A two-helix minibinder against an Actinomycetota HIT family protein

The target is a protein of the histidine triad (HIT) family from Actinomycetota. The binder is a 63-residue minibinder with two helices.

Target sequence: MPSVFTKIMNKELPGHFVWEDKDCIAILSINPIQTGHALVIPRVEVDHWLDVPPQLAAHLFLVAQKIGHAQKAAFRSPRVGLIIAGEEVPHTHLHVIPMFNIADLNFAHAKTSIPPTDLAATAQLLQSHLSSTS

Starting binder sequence: GFDVEKYSDEEILVLYAERHQRLLQDVVYAFGRGDKAAYERALELLEENWREEVAFRREYLGQ

Computed backbone of the complex, before any changes:
């Protein structure tokens, strides 16, 4: 069975995209720990990040860095956090999170019921700080 | 900053967290409306709130 992320990549389920290339996507979390919380996700469905091919793993990290730069520009957060956990969905994803304090990296603080219009506006804001020449 | 004679340290941290969340909502709302001036102002206030909290933690919590 395809993962929820594979279904989003294939446009079978909705998502708030901030990055797309031939190897990966980045979407907003619908349960953000902090405003702008994004997920960088390889198109190849690999469960554990240690099993991602090295070249793809390097690319995911570079895309995560680009997303982090956009987050700092958009929200002026002093830091950006990076977490790889992978317990909830068996498809590698990198959490890239604007960080104003360490609590912004605590999944217990994930928010719910974010209006889709707020998520759409957040995605557009991040897109405005990312390169359009991909 | 918040009044340290009126509020406990824990209450002041809660006040900074609540203001932080309101200002983030203002940033997203202003951007979604296309209100560039309000967006920039909300970002400035968000950064100021964070600086105030850091200064409070350093002065009163030894952090």
């Amino acid at each position: 069975m395809p993962s929820v992320f594979t279904k989003i990549m294939n446009k079978e389920l909705p998502g708030h995209f901030v990055w797309e290339d031939k190897d990966c996507i980045a979407i907003l979390s619908i349960n953000p720990i902090q405003t702008g919380h994004a997920l960088v996700i390889p198109r190849v469905e690999v469960d554990h990040w240690l099993d991602v091919p090295p070249q793809l793993a390097a690319h995911l990290f570079l895309v995560a860095q680009k997303i982090g730069h956009a987050q700092k520009a958009a929200f002026r957060s002093p830091r950006v956090g990076l977490i790889i956990a992978g317990e909830e969905v068996p498809h590698t994803h990198l959490h890239v999170i604007p960080m104003f304090n360490i609590a912004d990296l605590n999944f217990a603080h994930a928010k719910t019921s974010i209006p889709p219009t707020d998520l759409a506006a957040t995605a557009q804001l991040l897109q405005s700080h990312l390169s359009s020449t991909s | 900053g918040f009044d340290v004679e009126k509020y406990s340290d824990e209450e002041i941290l809660v006040l900074y967290a609540e203001r932080h969340q309101r200002l983030l909502q203002d940033v997203v709302y202003a951007f979604g409306r296309g209100d560039k001036a309000a967006y920039e102002r909300a970002l400035e206030l968000l950064e100021e709130n964070w600086r105030e909290e850091v200064a409070f933690r350093r002065e009163y919590l030894g952090q």

The site on the target combines helices and loops. The helices supply residues such as F75, D104, D118 and L125, and the loops add Q34, T35, R76, P78, F100, N101 and K111.

Every structure and every judgment of binding here comes from prediction, and none from experiment. Each step makes one or more swaps in the working design, the best binder so far, and is compared with it. Swaps always refer to the binder, and target residues are identified as such.

Step 1. The swaps L24->F on the first helix and W50->F on the second give a variant that scores below the start. Neither binder settles into a reliable predicted position on the target, so no contacts explain the difference. The start remains the working design.

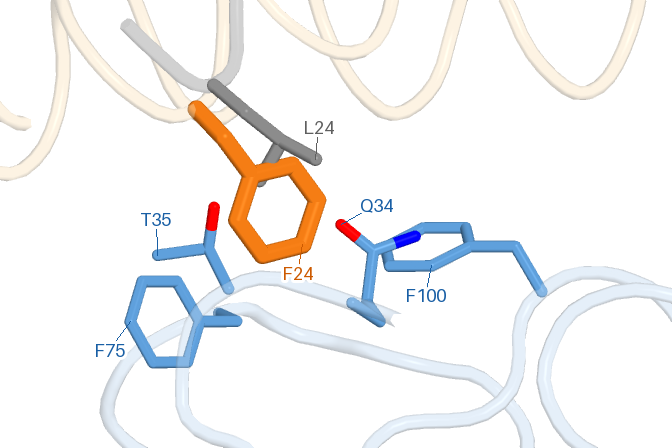
L24->F near target Q34, T35, F75 and F100, with the old side chain in gray, the new one in orange and target residues in blue. Here and below, any dashes link polar atoms that lie close in one sampled model; some don't hold up in repeat predictions, and the text doesn't count them.

Step 2. With V27->I and W50->H, the ranking is essentially unchanged. One swap lengthens a branched side chain and the other replaces a large ring system with a smaller, more polar ring, but the binder's placement stays uncertain. Neither is kept.

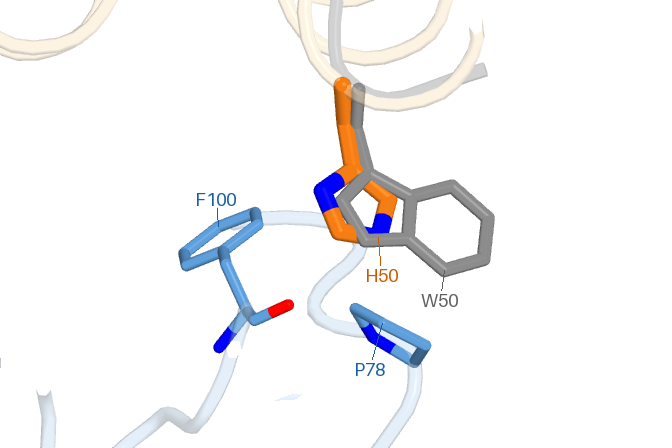
W50->H beside target P78 and F100.

Step 3. Q21->Y is paired with W50->F, and the predicted effect is positive. A defined interface appears, in which binder Y21 lies against target K111 and binder F50 against target P78. Aromatic rings generally suit both partners, the hydrocarbon stem of a lysine and the ring of a proline. This step cannot divide the credit, and both swaps enter the working design.

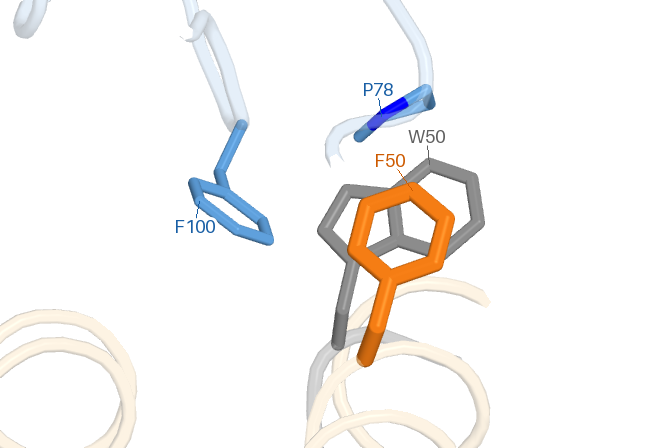
W50->F with target P78 and F100.

Step 4. The variant carrying H20->K and Y39->H outperforms the working design in silico. Binder K20 keeps the histidine's contact with target F100 and adds a salt bridge to target D104. Lysine plausibly fits because it offers a nonpolar stem to the ring and a charged tip to the acid. Binder H39 only grazes target L125, where the tyrosine sat more firmly. Elsewhere, binder F31 reaches target S128 and binder E40 pairs with target R76, while binder L24 leaves target Q34. Both swaps are carried forward, their separate contributions unresolved.

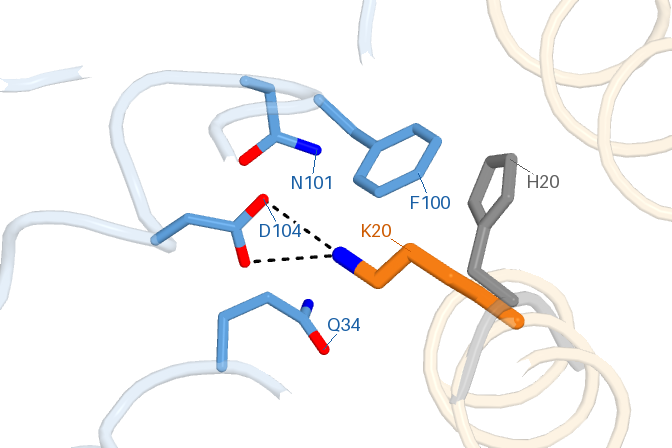
H20->K among target Q34, F100, N101 and D104.

Step 5. Made together, Y29->F, F31->L and R57->K rank far lower. In the working design, binder Y29 rests against target D118 and hydrogen-bonds to it, binder F31 covers target Q124, L125 and S128, and binder R57 just brushes target N101. The variant has no dependable binding geometry. Loss of the hydroxyl at 29 or of the broad ring at 31 may be responsible, although no swap is isolated. All are discarded.

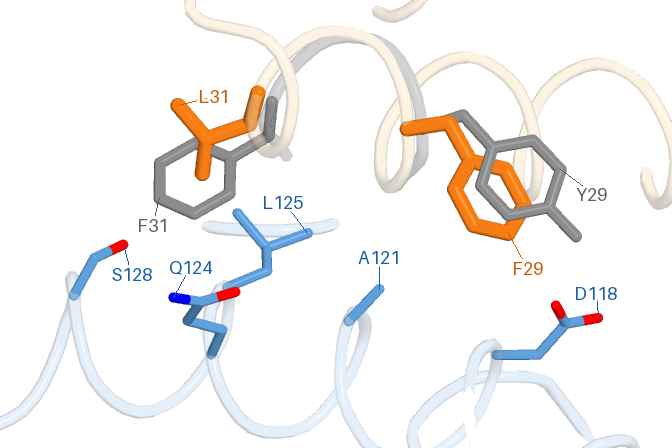
F31->L and Y29->F along target D118, A121, Q124, L125 and S128.

Step 6. Y21->F alone scores about level with the working design. Phenylalanine meets target K111 just as tyrosine does, which suggests that the hydroxyl adds little here. The binder keeps Y21.

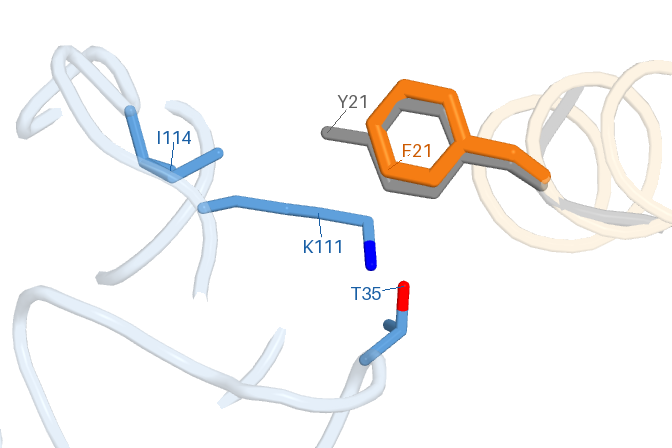
Y21->F near target T35, K111 and I114.

Step 7. For L43->N, the predicted effect is negative. The leucine sits against both F75 and R76 of the target, whereas asparagine retains only R76. Target R76 also loses its salt bridge with binder E40 and its packing with binder E47. A polar amide is probably a poor cover for the phenyl ring, and the disturbance seems to spread to neighbors along the helix. L43 stays in the binder.

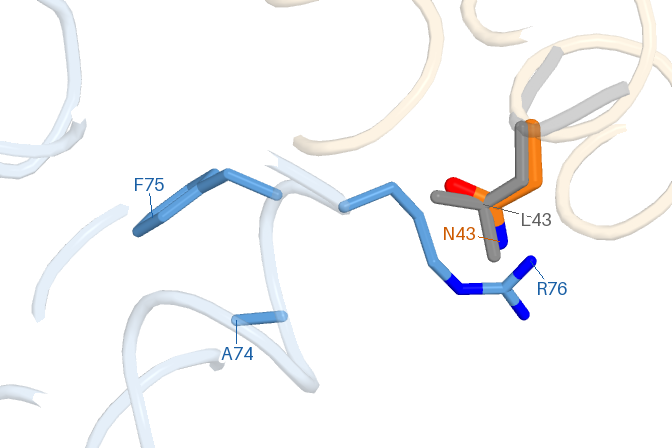
L43->N facing target A74, F75 and R76.

Step 8. Y21->Q restores the starting residue and makes no appreciable difference to the ranking. The glutamine hydrogen-bonds to target Q34 in place of the ring's contact with target K111, and binder V28 loses touch with target T122. One interaction may compensate for another. The result hints that W50->F mattered more in step 3, though the surrounding sequence has since changed. The swap is not adopted.

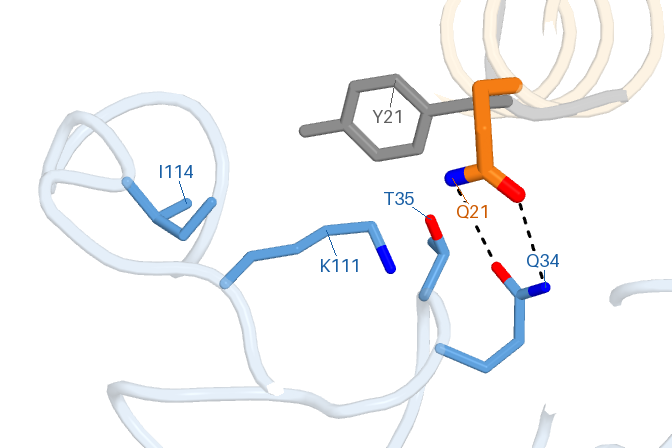
Y21->Q with target Q34, T35, K111 and I114.

Step 9. The swap E47->N is roughly neutral in silico. The glutamate lies along target R76 and forms a salt bridge with it, while the shorter, uncharged asparagine finds no lasting partner. This bridge appears dispensable, perhaps because binder E40 can serve the same arginine. The working design retains E47.

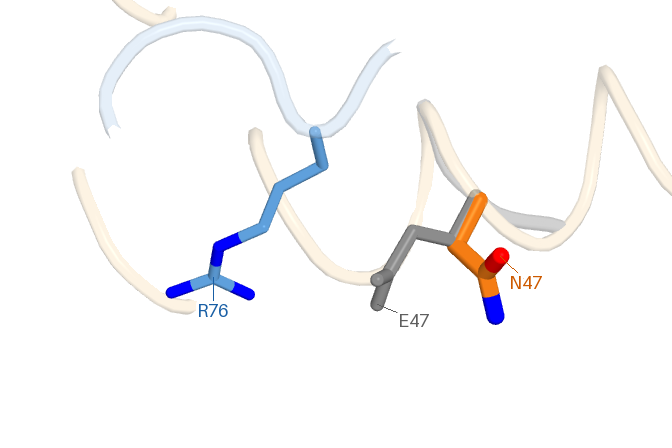
E47->N beside target R76.

Step 10. Combining E40->L with E47->K yields a binder that scores below the working design. Both glutamates form salt bridges with target R76, and neither replacement keeps a persistent contact. Read with step 9, this suggests that the arginine favors some acid nearby, or that it repels a lysine at binder position 47. The paired swaps cannot distinguish these readings, and both are dropped.

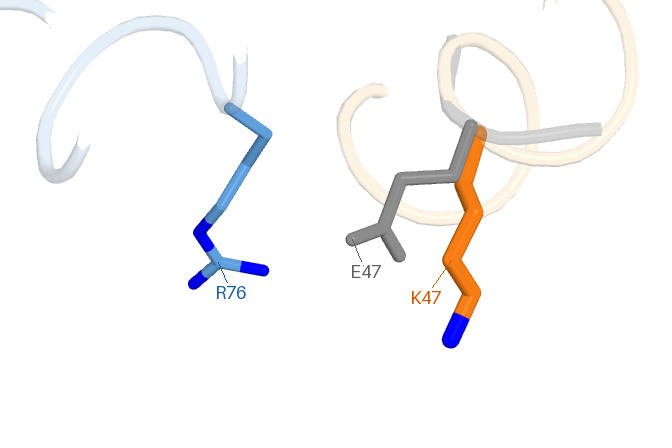
E47->K beside target R76.

Step 11. L43->K and E53->F together underperform by a wide margin in silico. Beforehand, binder L43 contacts target F75 and R76, and binder E53 hydrogen-bonds to target N101. Afterwards the binder cannot be placed with confidence. Lysine would bring a positive charge next to the arginine, and phenylalanine cannot reproduce the hydrogen bond, so either could contribute. The working design is unchanged.

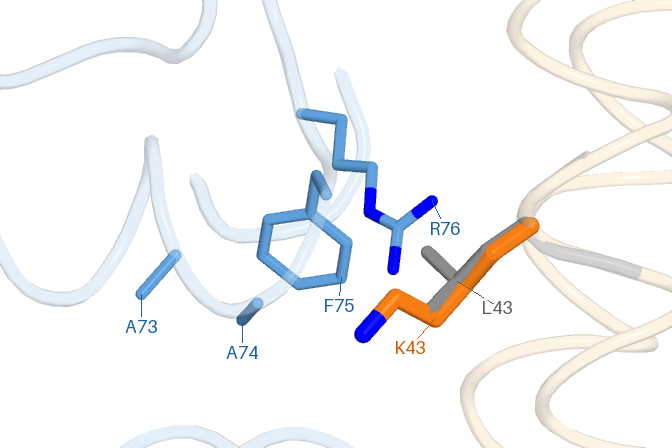
L43->K, laid onto the earlier design's pose, near target A73, A74, F75 and R76.

Step 12. With K20->A, L24->Y and F31->V, the predicted effect is strongly negative. The original residues span much of the site: binder K20 engages target F100 and D104, binder L24 nestles among target T35, F75 and F100, and binder F31 lies over target Q124, L125 and S128. No trustworthy complex is predicted for the variant. Alanine and valine presumably fall short of their partners, while tyrosine may crowd its space, but the blame cannot be apportioned. None is kept.

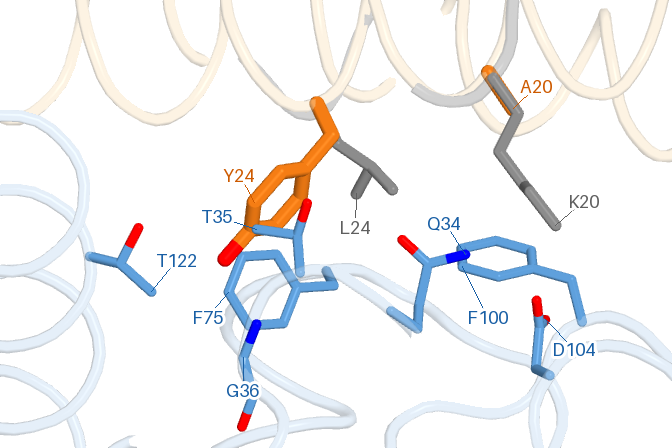
L24->Y and K20->A, laid onto the earlier design's pose, with target residues including Q34, T35, F75, F100 and D104.

Step 13. Q25->H, H39->Y and F50->H leave the ranking about where it was. Binder H25 skims target D118, where the glutamine had no regular contact. Binder Y39 leans on target L125 and hydrogen-bonds to the backbone of target A74, and binder V27 now meets target F75. Binder H50 holds the same partners as the phenylalanine, target P78 and F100. The added contacts bring no net predicted gain, and the swaps are set aside.

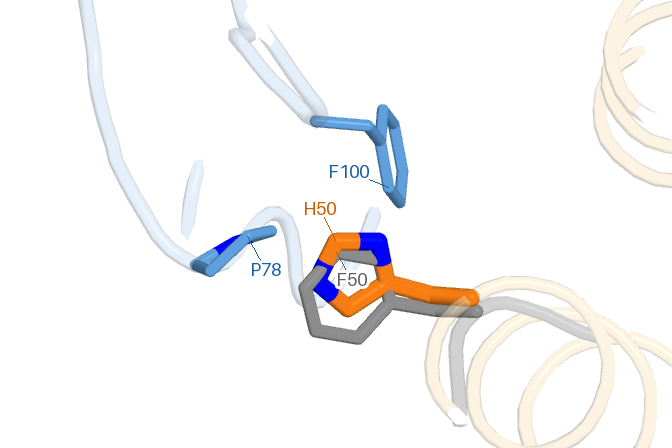
F50->H against target P78 and F100.

Step 14. The single swap Y29->R ranks higher. Arginine stays against target D118 and replaces the tyrosine's hydrogen bond with a salt bridge. Matching the carboxylate with a positive charge is the likely source of the gain. It comes even though binder F31 slips from target S128 and binder E40 loses its bridge to target R76. R29 joins the working design.

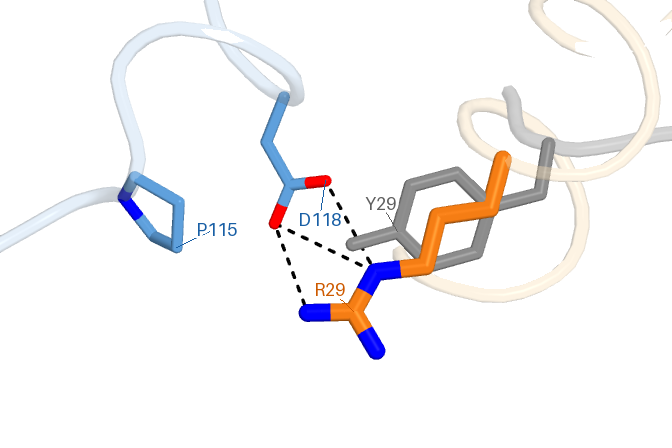
Y29->R near target P115 and D118.

Step 15. Y21->F, now made in the binder carrying R29, again scores on a par with the working design. Either ring rests on target K111, consistent with a minor role for the hydroxyl. Tyrosine is retained.

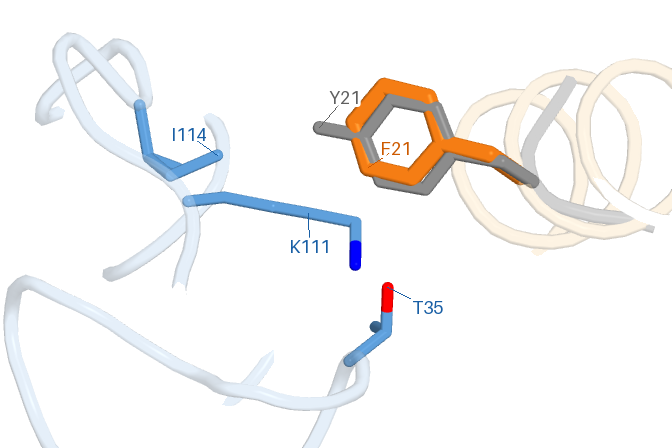
Y21->F alongside target T35, K111 and I114.

Step 16. The combination V14->A, L24->Q and F50->H scores above the working design. Binder position 14 has no sustained target contact before or after. Binder Q24 keeps target T35 but gives up the leucine's contacts with target F75 and F100, while binder H50 preserves those with target P78 and F100. Around them, binder K20 gains a hydrogen bond to target Q34, binder V27 settles on target F75, and binder E40 regains its bridge to target R76. A small reseating of the helices may explain the gain, which the swapped residues' own contacts do not. All three swaps are adopted, with none singled out.

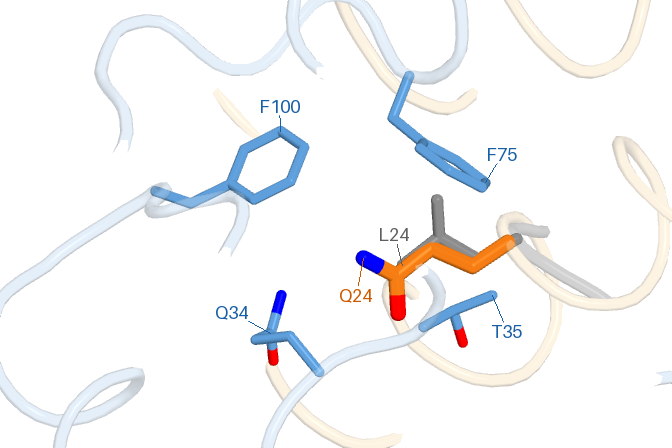
L24->Q among target Q34, T35, F75 and F100.

The design from step 16 is the best overall. It ranks far above the start and has a confidently predicted interface. Relative to the start, it carries V14->A, H20->K, Q21->Y, L24->Q, Y29->R, Y39->H and W50->H.

Final binder sequence: GFDVEKYSDEEILALYAERKYRLQQDVVRAFGRGDKAAHERALELLEENHREEVAFRREYLGQ

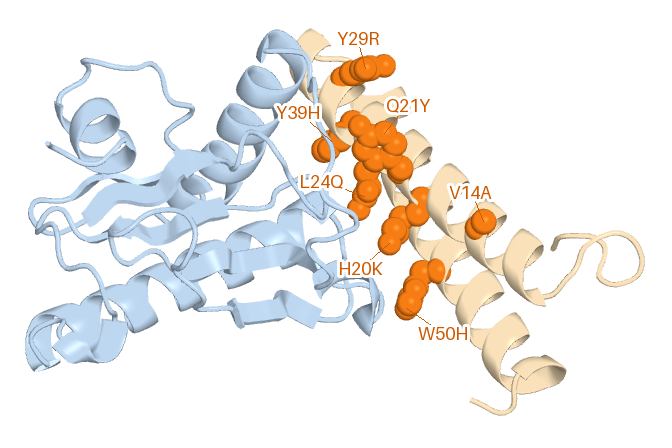
The whole final complex, with the target in pale blue, the binder in pale orange and the side chains that differ from the start as orange spheres.

Against this target, the predictions favor a nonpolar center bordered by complementary charges. Binder V27, V28, L43 and L46 gather on target F75, and binder F31 covers the target helix around L125. Long basic side chains suit binder positions 20 and 29, opposite target D104 and D118, with the clearest evidence for arginine at 29. Glutamates at binder positions 40 and 47 face target R76, though either salt bridge alone appears expendable, and binder E53 offers a hydrogen bond to target N101. A single ring, phenylalanine or histidine, fits binder position 50 against target P78 and F100. Binder position 21 accepts tyrosine, phenylalanine or glutamine, and position 24 accommodates leucine or glutamine.

The predictions disfavor a polar replacement for binder L43. On the weaker evidence of combined swaps, they also argue against an aromatic ring at binder position 24, a smaller aliphatic residue at 31, loss of the lysine at 20 or the glutamate at 53, and replacing both acids that face target R76.